# Editing a helical minibinder for a bacterial DUF2383 protein

The starting design was an 84-residue minibinder that laid three helices against a bacterial DUF2383 domain-containing protein.

Target sequence: MRFDQTRDILQHQVADYHRSLSRLYRDCTLQNASPRNRLMLDYLSDHESKLAQAIDEFMAEAPHEALDYWFKRIERPFPVADPALLDKASLTDLDRLTGAAVQFKSDLIAFYDHLLLQCDSETTTTLFQTLRDQEDKALKRLIRHAQGLADL

Starting design: MTEEEIEEEFEQVEKEDDEENEEILKKVDDSEGSVDPALVDALKSFLKKTPEEVFNDEDYKQLMLKMHELNQEEASSSSSEEEQ

Backbone model:
């Protein structure tokens, strides 16, 4: 399904993506994950759930007019929280798990970048640039934390 | 890695995080005269809540401390076996 209005993109794609990732990480915790990977999966699940909630709260606080922009053509499909990216090795290999999490965040950032390239509204640009920048910061932090864990 | 070394690493990460947060907030502030102030306020609220709730360094710090504890338990078990 394709969504062309900011409100629908945020509600039905962005927030749903974060919720889907949270469930994906939680479901992996319920499998035979190593103790180390279970700790990381719990962390990732909680963080994605809170980000979905942050999007929901932003939508409730934002003025209705800011969410009314219609994109003319979105040629890049919205990413999927694909369970295949969390394969069996992700249950016991922390680097493999971290790589999957990095890919999920990178996919969302690429989608935001696609929107921003075609956006001709300062309001909508400010909105998605902010979301994109926060996701990029989270990606950099995840990579930094993964490097710290490798040093243990 | 000691608990003190973990604390020092998180102080460095927090400093870099604060600098990046300031850059993001500046872009939002620079838009204040051009966009609806209510949107600016909602975005600032999102940025404030998101760093504190989604990317809470305390949660990640507790994760690293727990993983450190697991490594110490393995080392202690090996030492105990050698003493026997």
């Amino acid at each position: 399904m394709r969504f062309d209005q900011t409100r629908d993109i945020l509600q039905h794609q962005v927030a749903d993506y974060h919720r889907s990732l949270s469930r994906l990480y939680r479901d992996c915790t319920l499998q035979n994950a190593s103790p180390r990977n279970r700790l990381m999966l719990d962390y990732l699940s909680d963080h994605e759930s809170k980000l979905a909630q942050a999007i929901d709260e932003f939508m409730a606080e934002a003025p209705h007019e800011a969410l009314d922009y219609w994109f003319k053509r979105i040629e890049r499909p919205f990413p999927v929280a694909d369970p295949a990216l969390l394969d069996k090795a992700s249950l016991t290999d922390l680097d493999r798990l971290t790589g999957a999490a990095v890919q999920f965040k990178s996919d969302l950032i690429a989608f935001y970048d696609h929107l921003l390239l075609q956006c001709d509204s300062e309001t909508t640009t400010t909105l998605f640039q902010t979301l994109r920048d926060q996701e990029d910061k989270a990606l950099k932090r995840l990579i930094r934390h993964a490097q710290g864990l490798a040093d243990l | 890695m000691t608990e003190e070394e973990i604390e020092e690493e998180f102080e460095q990460v927090e400093k870099e995080d604060d600098e990046e947060n300031e850059e993001i907030l500046k872009k939002v502030d620079d838009s204040e005269g051009s966009v609806d102030p209510a949107l600016v306020d909602a975005l600032k609220s999102f940025l404030k809540k998101t760093p504190e709730e989604v990317f809470n360094d305390e949660d990640y710090k507790q994760l690293m401390l727990k993983m450190h504890e697991l490594n110490q338990e393995e080392a202690s078990s090996s030492s105990s076996e050698e003493e026997q």

Helix 1 ran along a charged stretch of the target that included Lys137, Arg141 and Arg144. Helix 2 set nonpolar side chains around the target's Phe58, and helix 3 covered its Met40, Tyr43 and His145.

All structures and outcomes were computed rather than measured, with each effect judged by comparing predicted interfaces. Each candidate made one edit to the baseline, the best design so far, and only improvements were carried forward.

## 1. Glutamate 20 to aspartate

In helix 1, Glu20 touched the target's Lys137 and formed a salt bridge with Lys140, but lay near the like-charged Asp136. Shortening it left predicted binding about the same. Asp20 kept only the Lys137 contact, so losing an attraction and a repulsion may have balanced out.

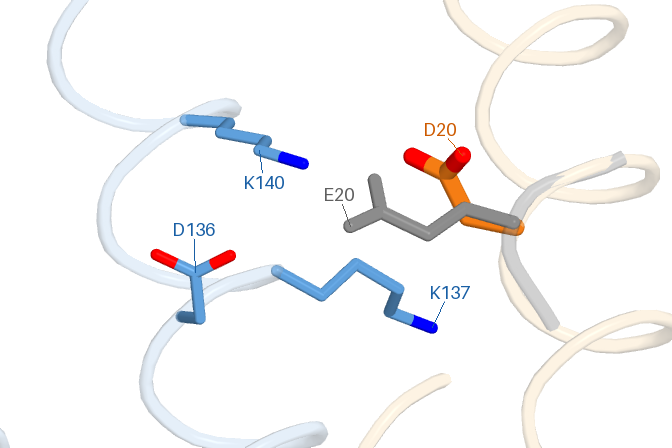
Glutamate 20 (gray) to aspartate (orange), with target Asp136, Lys137 and Lys140 (blue). These views use one predicted model apiece and draw its polar contacts as dashes; the text follows the consensus of the predictions, so the two can differ.

## 2. Isoleucine 24 to leucine

One turn along, Ile24 rested against the target's Asp133 and Lys137. The leucine candidate was predicted to bind more tightly and became the baseline. Leu24 touched the same pair, while binder Asn21 lost its hold on Lys137, so contacts did not explain the gain. Leucine, unbranched next to the backbone, may suit the helix better.

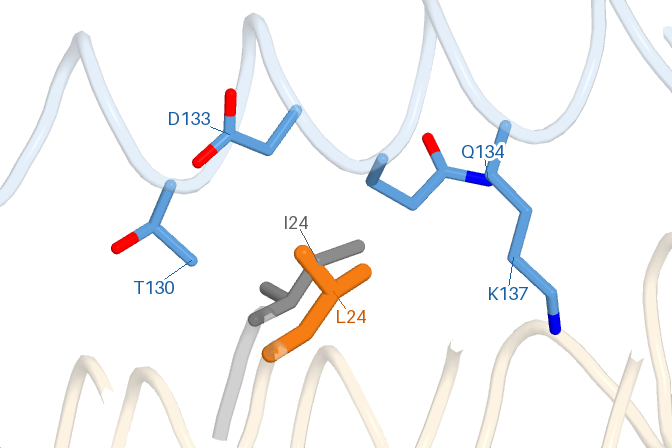
Isoleucine 24 to leucine, beside target Asp133 and Lys137.

## 3. Valine 13 to glutamine

Val13, earlier in helix 1, leaned on the target's Arg144. Glutamine made little difference to predicted binding. It only grazed target Arg144, His145 and Gly148, suggesting that close packing here was dispensable.

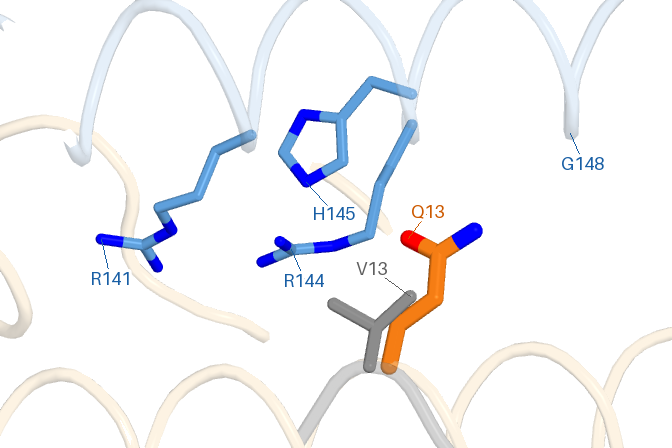
Valine 13 to glutamine, near target Arg144, His145 and Gly148.

## 4. Leucine 24 to tyrosine

The binder's Leu24 lay against target Asp133 and Lys137. With tyrosine there, the design was predicted to bind more weakly, and leucine stayed. Tyr24 kept both partners and two hydrogen bonds appeared elsewhere, but binder Val28 lost contact with target Thr130. The bulky ring may have disturbed how this part of helix 1 sat.

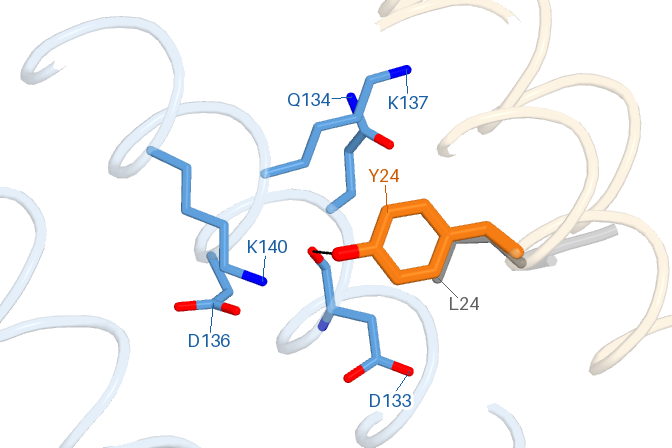
Leucine 24 to tyrosine, with target Asp133, Gln134 and Lys137.

## 5. Serine 34 to lysine

At the end of helix 1, Ser34 just brushed the target's Glu122. Predicted binding held steady with lysine. Despite its opposite charge, Lys34 also only skimmed Glu122, and the absence of a salt bridge probably left little to gain.

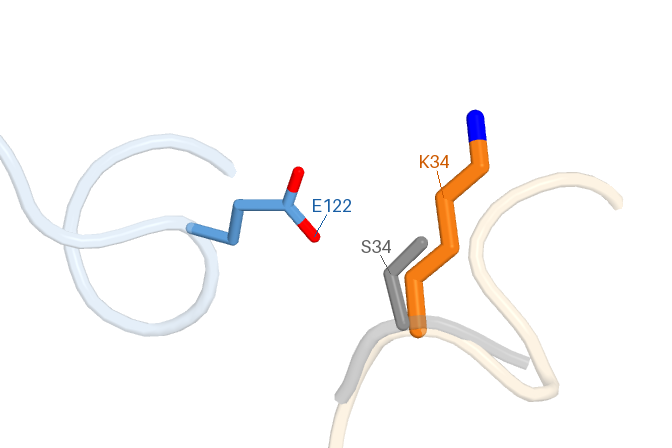
Serine 34 to lysine, near target Glu122.

## 6. Glutamine 12 to lysine

Gln12 in helix 1 made glancing contact with the target's Arg144. This candidate was predicted to bind about as tightly as the baseline. Lys12 found no consistent partner, which suggested a position peripheral to the interface.

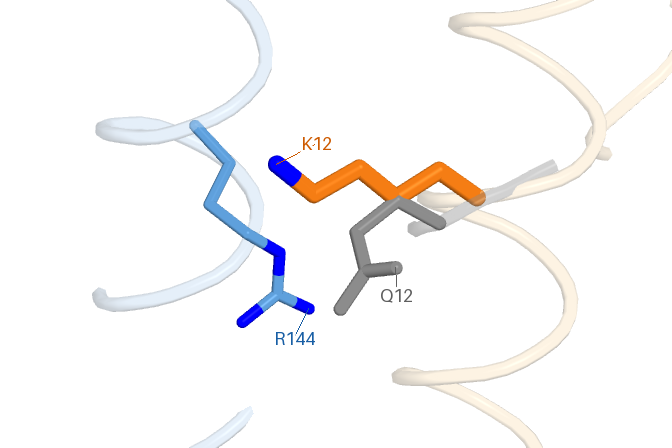
Glutamine 12 to lysine, with target Arg144.

## 7. Tyrosine 60 to methionine

In helix 3, Tyr60 pressed against the target's Tyr43 and His145. Methionine gave a design predicted to bind more tightly, and it joined Leu24 in the baseline.

Met60 kept both contacts and also reached target Met40. Elsewhere, binder Phe10 met target His145, binder Val13 met target Arg141, and binder Thr50 gained a hydrogen bond to target Gln134. A flexible, nonpolar chain may fit this patch better than a rigid ring, letting the other helices settle against the target.

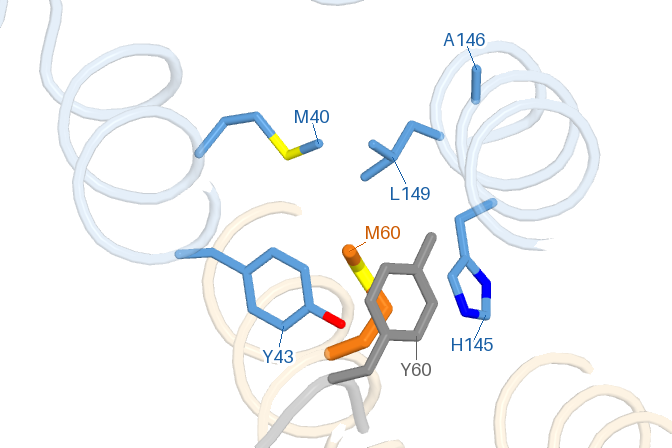
Tyrosine 60 to methionine, among target Met40, Tyr43 and His145.

## 8. Glutamate 53 to arginine

Glu53 in helix 2 sat near another negative charge, the target's Glu57. Reversing the binder's charge produced no clear change in predicted binding. Arg53 did form a salt bridge with Glu57, but competition from water may have made that pair worth little.

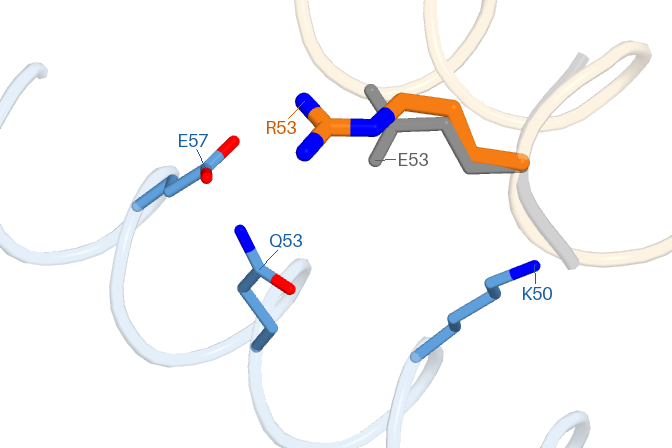
Glutamate 53 to arginine, near target Lys50 and Glu57.

## 9. Aspartate 36 to serine

Asp36, in the loop after helix 1, scarcely reached the target's Pro63. The serine version was predicted to bind much like the baseline. Its contact was equally faint, so neither side chain seemed to contribute much.

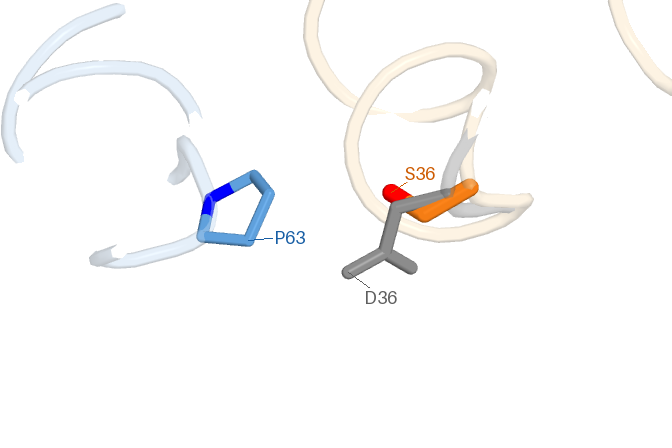
Aspartate 36 to serine, beside target Pro63.

## 10. Phenylalanine 55 to aspartate

From the loop before helix 3, Phe55 contacted the target's His47, Ala138 and Arg141. Swapping the ring for a small acid left predicted binding essentially unchanged.

Asp55 formed hydrogen bonds with target Tyr43 and His47 and a salt bridge with Arg141. Helix 1 contacts shifted too: binder Glu14 gained a salt bridge to Arg141, while binder Glu9 lost one to target Arg144. The new polar contacts apparently made up for what was lost, but no more, and Phe55 stayed.

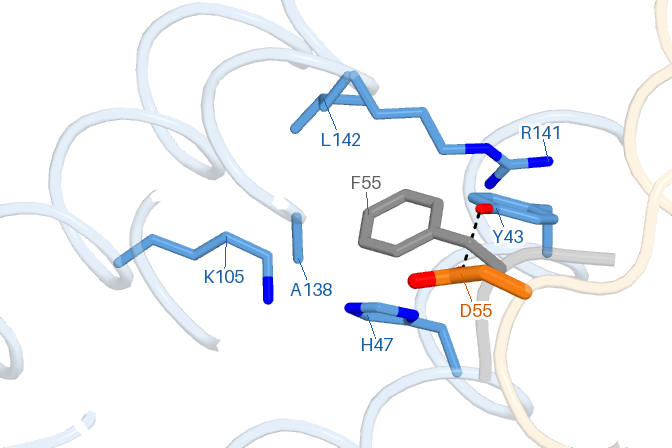
Phenylalanine 55 to aspartate, among target Tyr43, His47 and Arg141.

## 11. Valine 13 to isoleucine

The binder's Val13 now touched target Arg141, Arg144 and His145. With isoleucine, the design was predicted to bind neither more tightly nor more weakly. Ile13 kept the arginines but lost His145, and extra nonpolar bulk seemed to offer little on this charged surface.

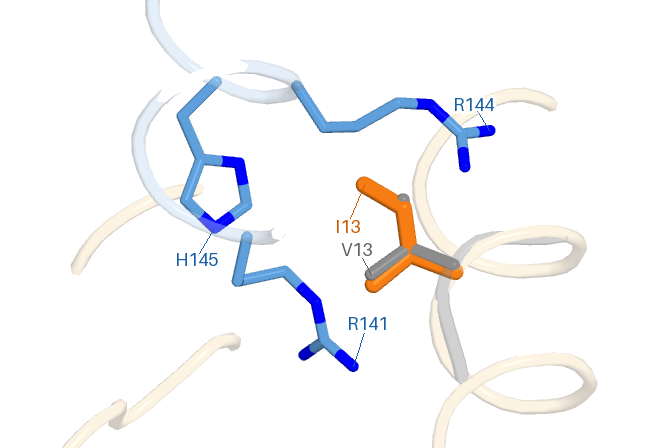
Valine 13 to isoleucine, with target Arg141, Arg144 and His145.

## 12. Alanine 38 to valine

Early in helix 2, Ala38 rested on the target's Pro63. Predicted binding was similar with valine. Val38 still met only Pro63, while binder Leu39, Ala42 and Thr50 each lost a contact, so the helix may have shifted to accommodate it.

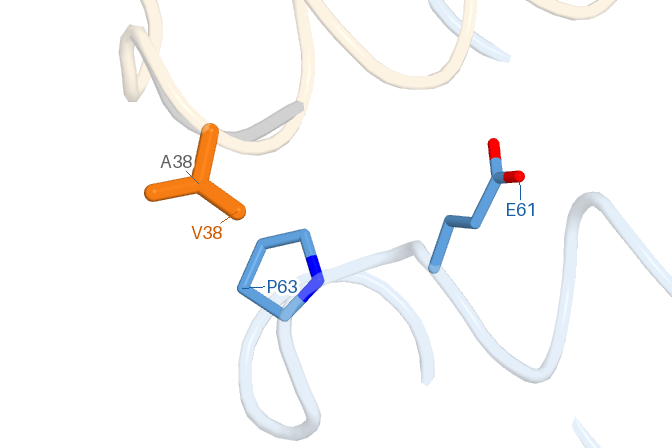
Alanine 38 to valine, near target Glu61 and Pro63.

## 13. Leucine 43 to tyrosine

In the middle of helix 2, Leu43 nestled among the target's Phe58, Thr126, Leu127 and Thr130. The tyrosine candidate was predicted to bind far more weakly and was dropped. The binder could no longer be placed reliably, leaving its new contacts unknown. Most likely, a large ring with a polar tip could not fit a pocket that suited leucine.

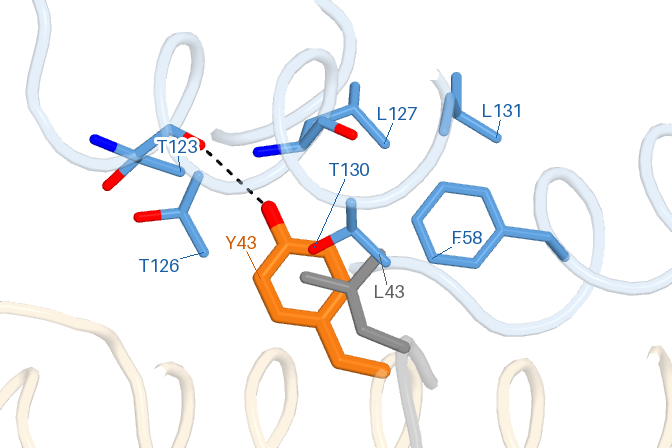
Leucine 43 to tyrosine, with target Phe58, Thr126, Leu127 and Thr130.

## 14. Aspartate 36 to glutamate

The binder's loop residue Asp36 had only marginal contact with target Pro63. Lengthening it had little effect on predicted binding. Glu36 lay more fully against Pro63 but also near the target's negative Glu65, perhaps offsetting any benefit.

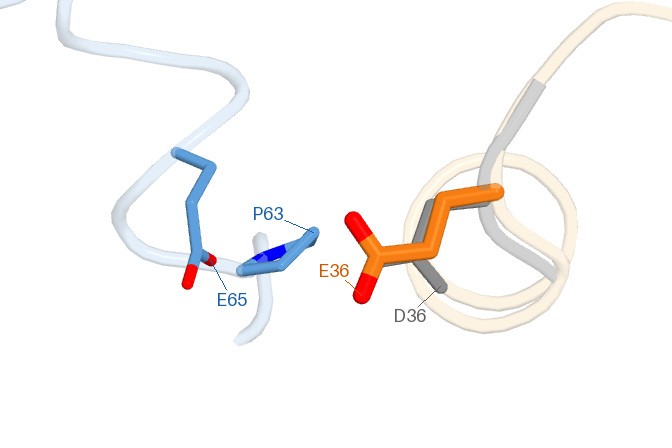
Aspartate 36 to glutamate, beside target Pro63 and Glu65.

## 15. Lysine 49 to arginine

Lys49 in helix 2 formed salt bridges with the target's Glu57 and Glu61. The arginine candidate was predicted to bind about equally well. It kept both bridges and added packing against Glu57, suggesting that either positive side chain could serve this acidic patch.

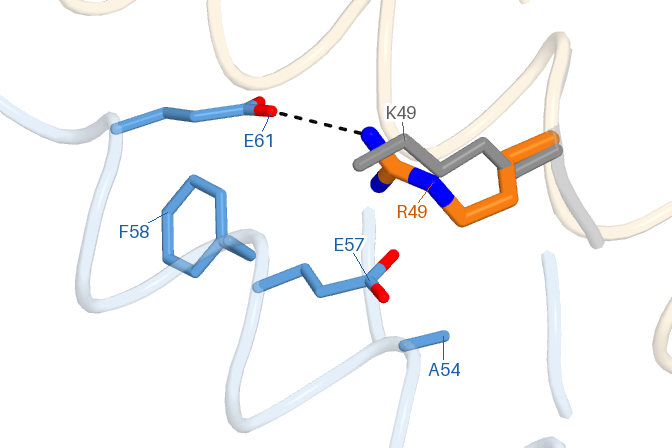
Lysine 49 to arginine, with target Glu57 and Glu61.

## 16. Leucine 24 to alanine

In this baseline, binder Leu24 touched only the target's Asp133. Trimming it to alanine left predicted binding roughly level, so leucine remained. Ala24 made no lasting target contact. Since alanine and leucine both favor helices, this supported the idea that helical fit mattered more here than packing.

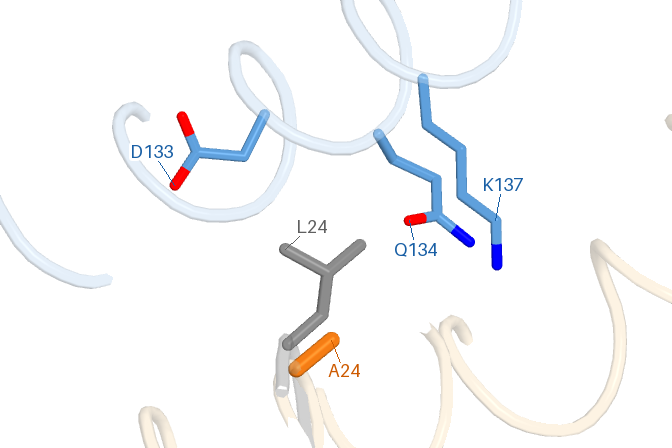
Leucine 24 to alanine, near target Asp133, Gln134 and Lys137.

## The final design and what this target wants

The best design was candidate 7, which combined isoleucine 24 to leucine with tyrosine 60 to methionine. It was predicted to bind far more tightly than the start, with a confidently modelled interface.

Final design: MTEEEIEEEFEQVEKEDDEENEELLKKVDDSEGSVDPALVDALKSFLKKTPEEVFNDEDMKQLMLKMHELNQEEASSSSSEEEQ

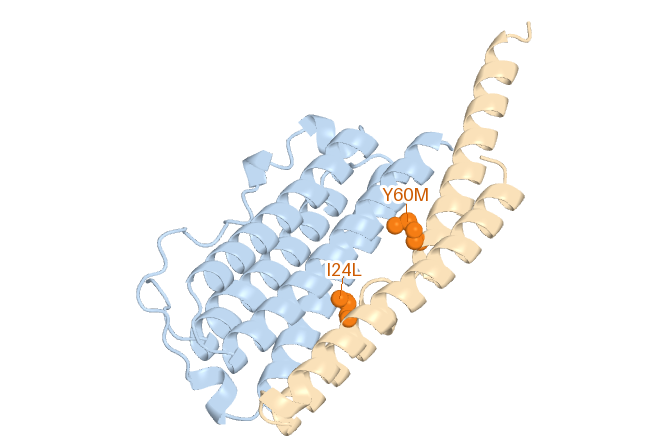
The final complex, with the target pale blue, the binder pale orange, and binder Leu24 and Met60 as orange spheres.

The predictions favored a nonpolar face on helix 2, with binder Leu39, Leu43 and Phe46 around target Phe58, although only Leu43 was tested. On helix 3, they preferred flexible methionine to tyrosine at position 60, against target Met40, Tyr43 and His145. At binder position 24, helix-friendly leucine or alanine served best.

Salt bridges flanked these patches, including binder Lys49 with target Glu57 and Glu61, and binder Asp17 with target Lys137 and Arg141. New bridges from binder positions 53 and 55 brought no predicted gain, nor did edits at the fringe. Overall, the predictions favored side chains that fit over those that simply added contacts, and argued against isoleucine at 24 and bulky tyrosine at 24, 60 and above all 43.